# Binding along a strand and a helix of a cyanobacterial oxygenase

A helical arginine marks the site on our target, a 2OG-Fe(II) oxygenase from Cyanophyceae. Beside it lie a hydrophobic patch and a strand whose backbone is available for hydrogen bonding.

Target sequence: MTANLMSEFINYLRIENFLKQESVTRLISFCNKNEAKFAKAEMIPPSEGSRKSLVYYNYKDSIIQNRITSTLPMALPRLNLPIANIGGLTMDMQLTASGDGSFLAPHPDKTELTKHFLSFVYYFSATPKMFSGGKLLLHLRSPEDGCFVEVEPKNNSLILFDSKLWHEVLPVRVPSQQFIHSRFTVNGWFSNQVI

The starting minibinder, 89 residues long: MEIEKLENGFRFKENGITLEVVIYDEENEPIFRIFLQNPLGLSVDSVDYDFEKKILIVKFNDGKIFEIDLSGYDPEYDEIFKIAKENLK

Predicted starting complex, target first:
């Protein structure tokens, strides 16, 4: 690829109004009823100070899984990712609650170990929004570059990006300290199956 | 300015931002979904449709406004936008 610094972009896709409103309402209600099932997120390997959030582990929702998966034929070409092997991709997703002081330090999702291919973040929250901060920063190359975009965690929007992109989540503020006022996400990735 | 018709909506490009409006969901039900490619940190703040002038008005979080003239387009969009507009709130 010939580099053209004047035309370089941080390639990502934003989908507004991703789910029907009744599905968004269902997700908020689910979180409200299940606060006790969210637990502190664990990093692998454990890394003190790299992440603060609550995760509903083993979250299963075939409706949202299918809706996100259905975006792949449109999303992959627009992200310059191979489309020939969609049926061979595997998907993992988490339901995450980012309350007051939550953050995620800069990292890429694609590593030698994970084989992540495409990363996604679906945002939902109470209406009106009762948190501030929590923007996703997508870096052009690395955090040291100083070249990034700030992505607003708008309710009912889906963000898709190449898992190799360095990204971070800026601190969330929830003045009320109430769980239901968190920045919620259904987030995860699609991975290549290499046999 | 030209609008590219898609199977389930239309595409509009201005100032390096590609906006695709999807008016039918995966079950062919009316919806108003917006795809933004490389939007440089922009998100959609609000959407309105002027039924008299047939202009779709998209306002971004930085105050930028796209006015998309659909007056020469298929009249069925008026009914779709009536239904979909209620779902954008």
């Amino acid at each position: 690829m010939t580099a053209n610094l004047m035309s370089e972009f941080i390639n990502y896709l934003r989908i507004e109004n991703f789910l029907k409103q009744e599905s968004v309402t269902r997700l908020i209600s689910f979180c409200n009823k299940n606060e006790a099932k969210f637990a502190k997120a664990e990093m692998i390997p454990p890394s003190e100070g790299s992440r603060k959030s609550l995760v509903y582990y083993n979250y299963k929702d075939s409706i949202i899984q299918n809706r996100i998966t259905s975006t792949l034929p449109m999303a992959l070409p627009r992200l310059n990712l191979p489309i020939a092997n969609i049926g061979g991709l595997t998907m993992d997703m988490q339901l995450t609650a980012s309350g007051d002081g939550s953050f995620l330090a800069p990292h890429p999702d694609k590593t030698e170990l994970t084989k992540h291919f495409l990363s996604f973040v679906y945002y939902f929250s109470a209406t009106p929004k009762m948190f501030s901060g929590g923007k996703l920063l997508l870096h052009l190359r690395s955090p040291e570059d100083g070249c990034f975009v700030e992505v607003e965690p708008k309710n009912n929007s889906l963000i898709l990006f190449d898992s190799k992109l360095w990204h971070e989540v800026l601190p969330v503020r929830v003045p009320s300290q109430q769980f239901i006022h968190s920045r919620f996400t259904v987030n995860g990735w699609f991975s290549n199956q290499v046999i | 300015m030209e609008i590219e018709k898609l199977e389930n909506g239309f595409r509009f490009k201005e100032n390096g931002i590609t906006l695709e409006v999807v008016i039918y969901d995966e079950e062919n039900e009316p919806i108003f979904r917006i795809f933004l490619q490389n939007p440089l940190g922009l998100s959609v703040d609000s959407v309105d449709y002027d039924f008299e002038k047939k202009i779709l008005i998209v306002k971004f979080n930085d105050g930028k406004i796209f006015e998309i003239d659909l007056s020469g387009y298929d009249p069925e969009y008026d009914e779709i936008f009536k239904i979909a507009k209620e779902n954008l709130k």

Every structure and binding effect described here is a computational prediction, not a measurement.

That arginine, Arg78, forms a salt bridge with binder Glu20. The binder's fourth strand pairs with the target strand, Ile34 bonding backbone to backbone with target Glu16 and Leu36 with target Arg14. Between them, binder Phe35 covers the target's patch of Leu13, Ile15 and Met74. Each candidate adds script-chosen changes to the current lead, meaning the best design so far.

## The binder helix near target Asn17

The first candidate combines Y73R and N87L. Binder Tyr73 sits in a loop with no lasting target contact, while helical Asn87 grazes target Asn17. The pair is predicted to underperform the starting design by a wide margin. No reliable bound arrangement emerges, which such slight contacts do not explain.

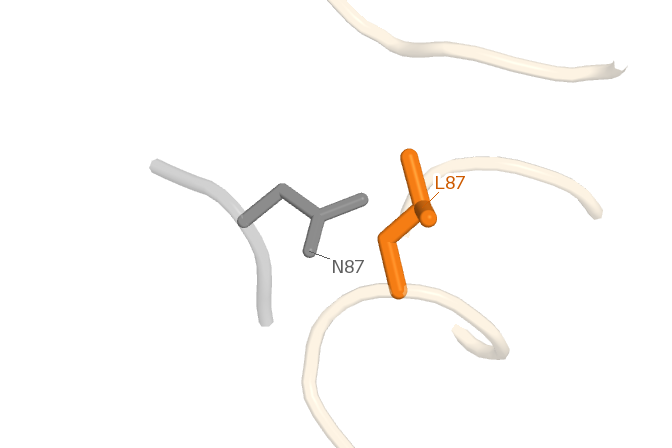
N87L laid onto the earlier pose, with the old side chain gray and the new one orange; target residues, when near enough to appear in a close-up, are blue. Dashes in these pictures mark polar contacts in a single prediction; only those that persist from model to model count as bonds in the text.

Next, Y73R comes with I80F and L88S, both in the binder helix. Of the three original residues, only Leu88 steadily touches the target, at Asn17. If the binder acquires these changes, the complex is expected to be less stable. None of the replacements keeps a target contact, so lost packing against Asn17 might contribute, though its cost could depend on the accompanying changes.

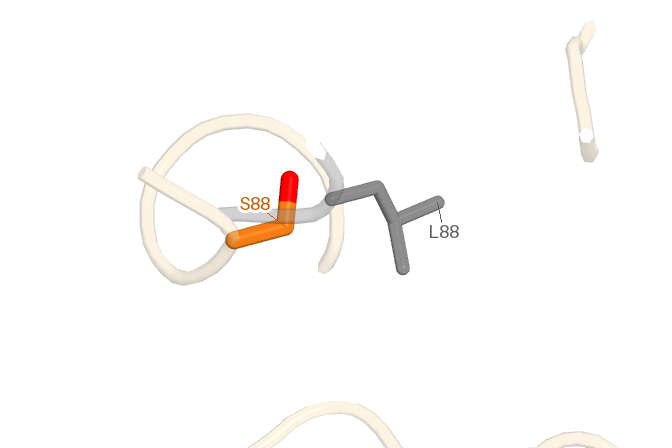
L88S, with the old binder laid onto the new pose.

The third candidate pairs N87L with L88S, replacing both helix residues that meet target Asn17. This seems to diminish predicted affinity sharply. The binder has no dependable placement; perhaps exchanging polar and nonpolar character at adjacent positions unsettles the helix end.

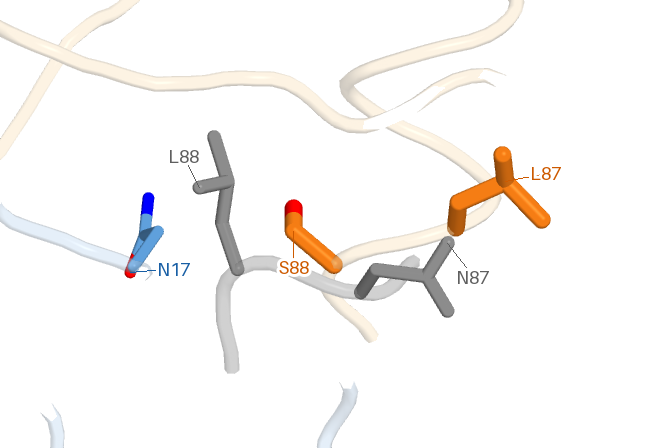
N87L and L88S beside target Asn17.

I80F and I83K alter two binder helix isoleucines, neither in steady contact with the target. With them, the modelled binder holds the target far less firmly. Its position becomes uncertain, and any cause is probably indirect, such as altered packing within the binder.

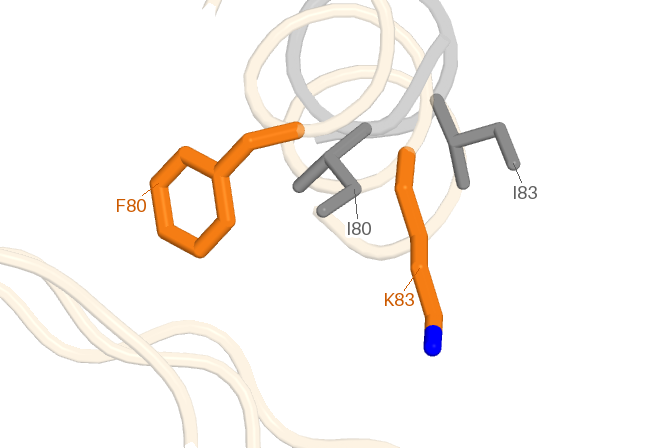
I80F and I83K laid onto the earlier pose.

Now I80F joins N87L and L88S, so one change lies away from the target and two at residues meeting its Asn17. The prediction is that this set renders the binder more potent at binding than the current lead, and all three changes are carried forward.

None of the new side chains steadily touches the target. Elsewhere, binder Glu29 now rests against target Lys20 and binder Ile31 against target Leu19, while binder Glu27 loses its salt bridge to Lys20. Only I80F separates this candidate from the third, so phenylalanine helps in this background, possibly by adjusting how the helix supports the strands. Since I80F also appears in two losing sets, its value seems to depend on its partners.

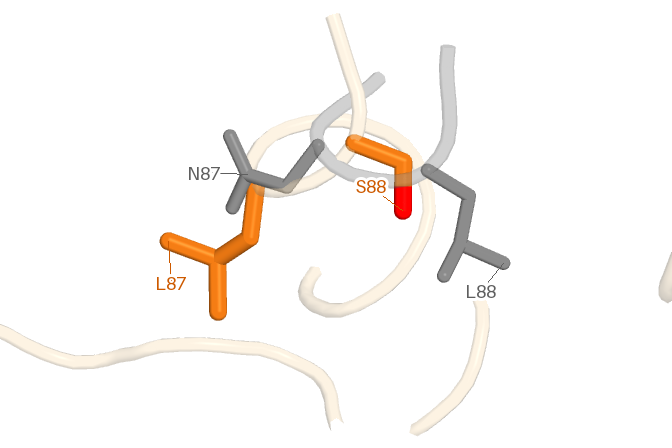
N87L and L88S, with the old binder laid onto the new pose.

## Along the pairing strand

E29L and Q37R sit at opposite ends of the binder's fourth strand. Glu29 lies against target Lys20; Gln37 contacts target Leu13 and Arg78, hydrogen bonding to the latter's backbone. This set is computed to fall far short of the current lead. No convincing complex forms. Charge is a plausible reason, since an acid disappears beside a lysine and an arginine arrives beside another arginine.

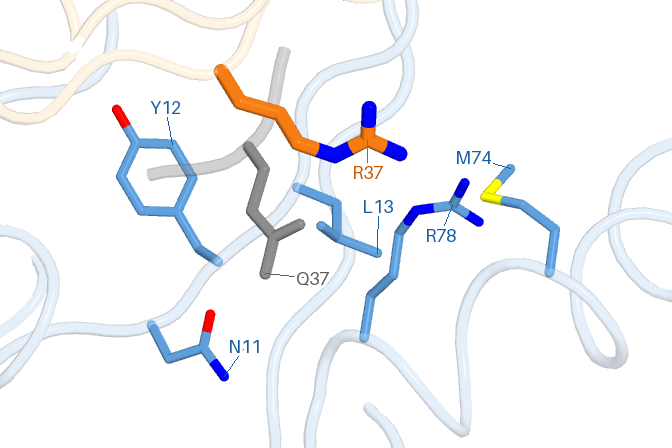
Q37R laid onto the earlier pose, near target Asn11, Leu13 and Arg78.

I34Y changes the binder residue that pairs with and leans on target Glu16, while S43W changes a loop serine resting against target Arg14. With both, the complex is predicted to be much less stable. The new contacts cannot be assigned, but two large rings may crowd the paired strands.

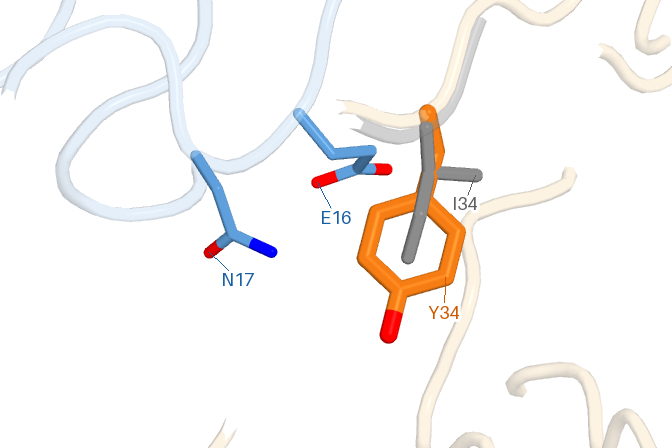
I34Y with target Glu16 and Asn17.

## Around target Met74 and Arg78

L6H, in a binder loop, is combined with I83K in the helix. Neither original residue has a persistent target contact. The pair appears to enhance predicted affinity, and both changes enter the current lead.

His6 brushes target Met74 and Arg78, while Lys83 makes no steady contact. Binder Glu20 gains packing against Arg78, binder Val22 meets Met74, and binder Tyr24 hydrogen bonds to the backbone of target Ser70. In exchange, binder Glu29 loosens from target Lys20, and binder Asn38 gives up packing with target Asn11 and backbone pairing with target Tyr12. A closer fit to the target's helical face may explain the gain, but neither change can be credited alone.

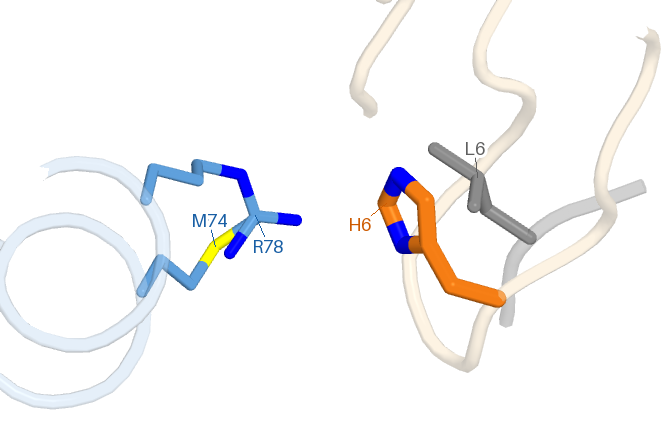
L6H with target Met74 and Arg78.

E20W replaces the binder glutamate bridging to target Arg78, and L36Q replaces the leucine that pairs with and lies against target Arg14. The binder's computed hold on the target is far weaker. It finds no well-defined position. Tryptophan cannot form the salt bridge, and glutamine may be a poorer partner for the hydrocarbon stem of Arg14.

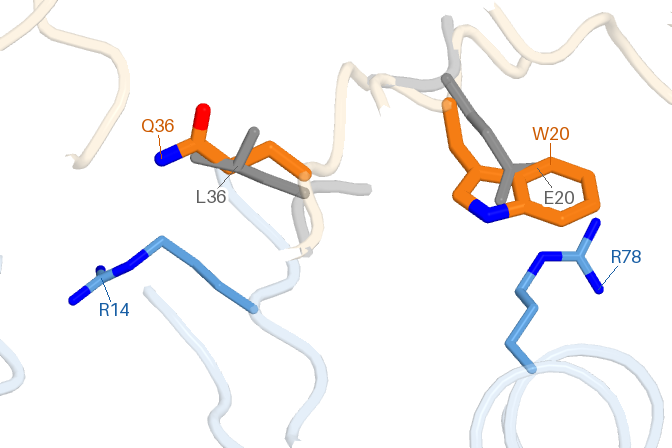
E20W and L36Q laid onto the earlier pose, with target Arg14 and Arg78.

E20K alters the same partner of target Arg78, alongside F35Y at the binder ring covering target Leu13, Ile15 and Met74. These changes are expected to make binding much less potent. The bound geometry is unresolved. Lysine likely repels Arg78, and tyrosine may bury a hydroxyl on a nonpolar surface.

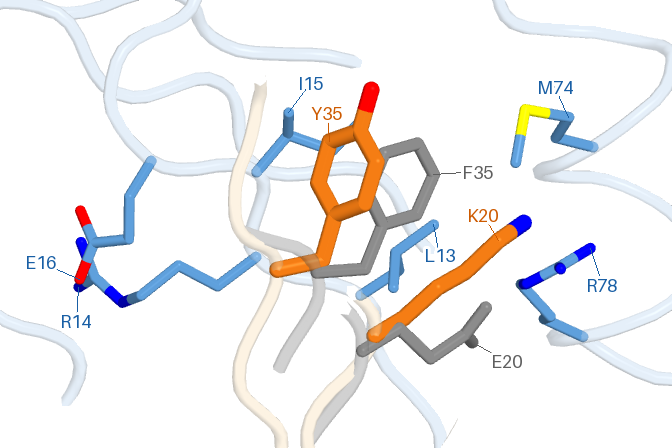
E20K and F35Y laid onto the earlier pose, near target Leu13, Ile15, Met74 and Arg78.

## The binder strands and the adjoining loop

Consider L36V, N38Q and V44A together. Binder Leu36 pairs with target Arg14, and loop residue Asn38 hydrogen bonds to target Tyr12. Binder Val44 touches target Glu16 and bonds through its backbone to Glu16 and Lys154. The set is predicted to trail the current lead badly. No trustworthy pose results. Even conservative replacements alter reach, which may thin the packing and misalign hydrogen bonds.

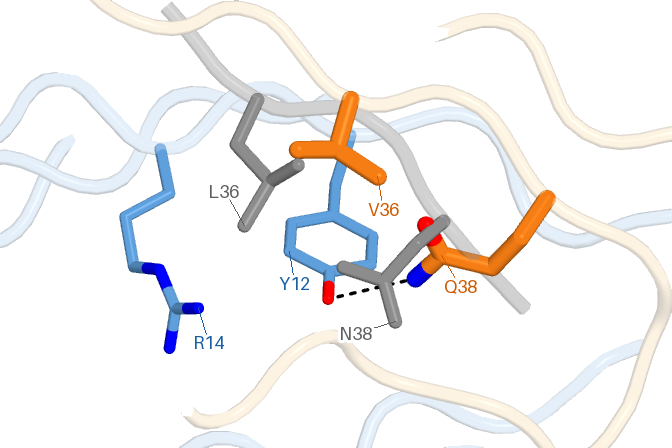
L36V and N38Q with target Tyr12 and Arg14.

R11A removes a positive charge on the binder's second strand near target Arg78, while L42I reshapes a loop residue that skims target Tyr12 and Arg14. Given these changes, the modelled complex is far less stable. Its arrangement is uncertain, although removing a like charge should ease repulsion. The contacts offer no explanation.

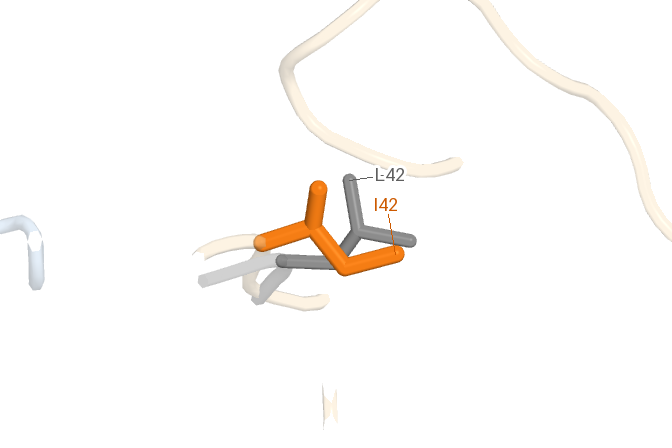
L42I in close-up.

E20K is now paired with P30Q. Binder Glu20 bridges to target Arg78, and the backbone of Pro30, early in the fourth strand, hydrogen bonds to target Lys20. Computed affinity drops steeply. The binder cannot be placed with confidence. Every set replacing Glu20 fares poorly, consistent with a valuable salt bridge, although losing proline's rigidity could also matter here.

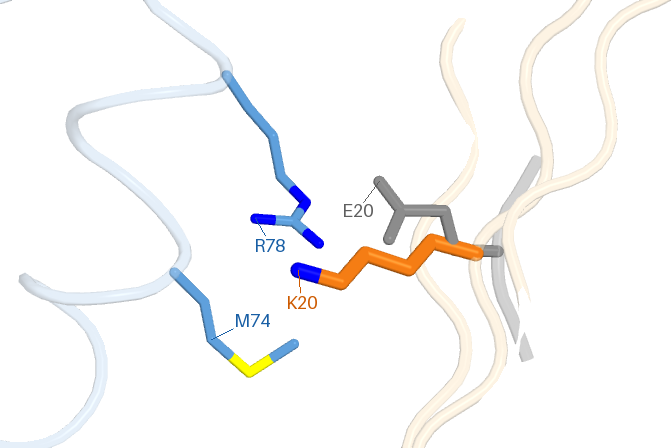
E20K laid onto the earlier pose, with target Met74 and Arg78.

I31G removes a binder strand side chain lying against target Leu19 and Lys20, and S43F enlarges the loop residue beside target Arg14. This binder is predicted to grip the target much less firmly.

Phe43 keeps the Arg14 contact and reaches target Glu152 and Lys154, but the pose shifts. Binder Asn38 gains contact with target Asn11, while binder Arg33 approaches the like-charged target Arg67. Binder Glu20 loses packing against target Arg78, and binder Tyr24 and Glu26 lose their hydrogen bonds to target Ser70. The new loop contacts seem to come at the expense of the helical face.

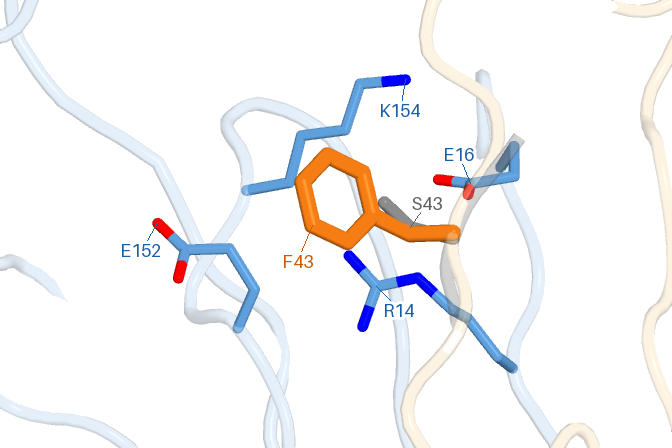
S43F among target Arg14, Glu16, Glu152 and Lys154.

R33E and I34V change neighbors in the binder's pairing strand. Arg33 lies against target Ile15 and Phe18 and hydrogen bonds to the Phe18 backbone; Ile34 pairs with target Glu16. The changes are predicted to leave the binder far less potent at binding. No clear binding mode remains. Glutamate lacks arginine's reach and hydrogen bond donors, and the smaller valine may cover Glu16 less well.

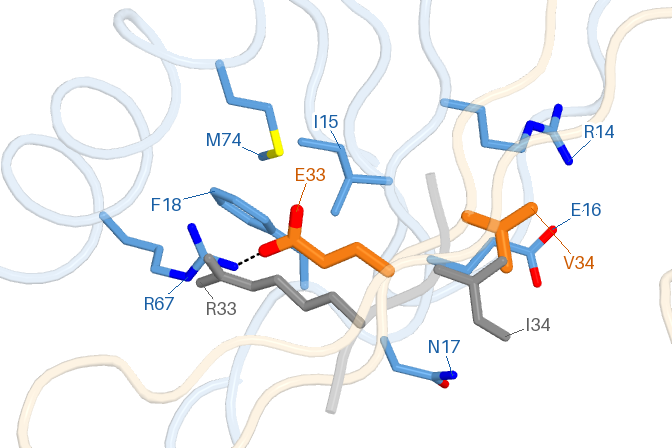
R33E and I34V near target Ile15, Glu16, Phe18 and Arg67.

E29W, G41W and L42F put aromatic rings at lightly engaged binder positions. Glu29 grazes target Lys20; in the loop, Gly41 skims target Tyr12, Val149, Glu150 and Glu152, and Leu42 brushes target Tyr12 and Arg14. The set is computed to perform far below the current lead. It yields no reliable complex, perhaps because the loop lacks room for the rings or needs glycine's flexibility.

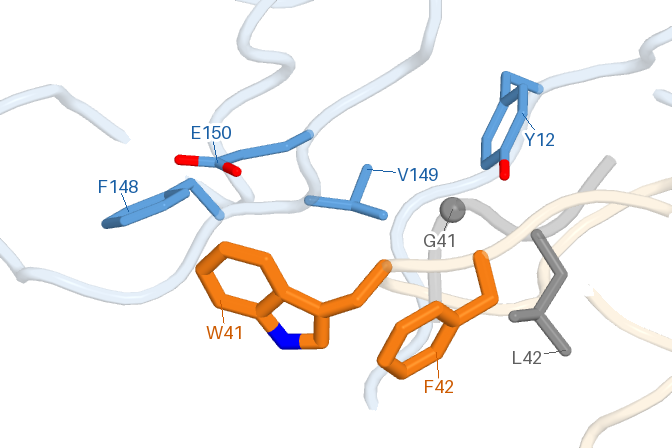
G41W and L42F laid onto the earlier pose, with target Tyr12, Phe148, Val149 and Glu150.

## The interface as a whole

The best design carries L6H, I80F, I83K, N87L and L88S, and is predicted to bind far better than the starting design, with a confidently modelled interface.

Its sequence: MEIEKHENGFRFKENGITLEVVIYDEENEPIFRIFLQNPLGLSVDSVDYDFEKKILIVKFNDGKIFEIDLSGYDPEYDEFFKKAKELSK

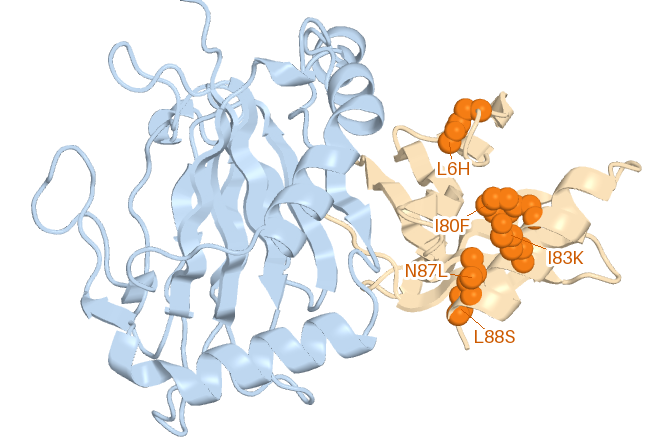
The whole final complex, with the target pale blue, the binder pale orange and side chains that differ from the start as orange spheres.

The predictions favor a binder strand that pairs with target Arg14 and Glu16 through the aliphatic residues Leu36 and Ile34, with nonpolar Phe35 covering target Leu13, Ile15 and Met74. Around these, the favored binder keeps hydrophobic Ile31 and Val44, long Arg33 for target Phe18, and the amides Gln37 and Asn38 for hydrogen bonds to target Asn11 and Tyr12.

On the helical face, the predictions favor acids opposite arginines: binder Glu20 for target Arg78 and binder Glu26 for target Arg67. Binder Val22 adds nonpolar packing against target Met74, and binder Tyr24 a hydrogen bond to target Ser70.

They disfavor sets that put positive charge at binder position 20 or 37, trim the pairing strand's side chains, or add large rings at loop positions 41 to 43. Because changes always come in groups, these single-position preferences remain inferences. The predicted gains come from particular combinations outside the central contacts, with the pairing strand's sequence left intact.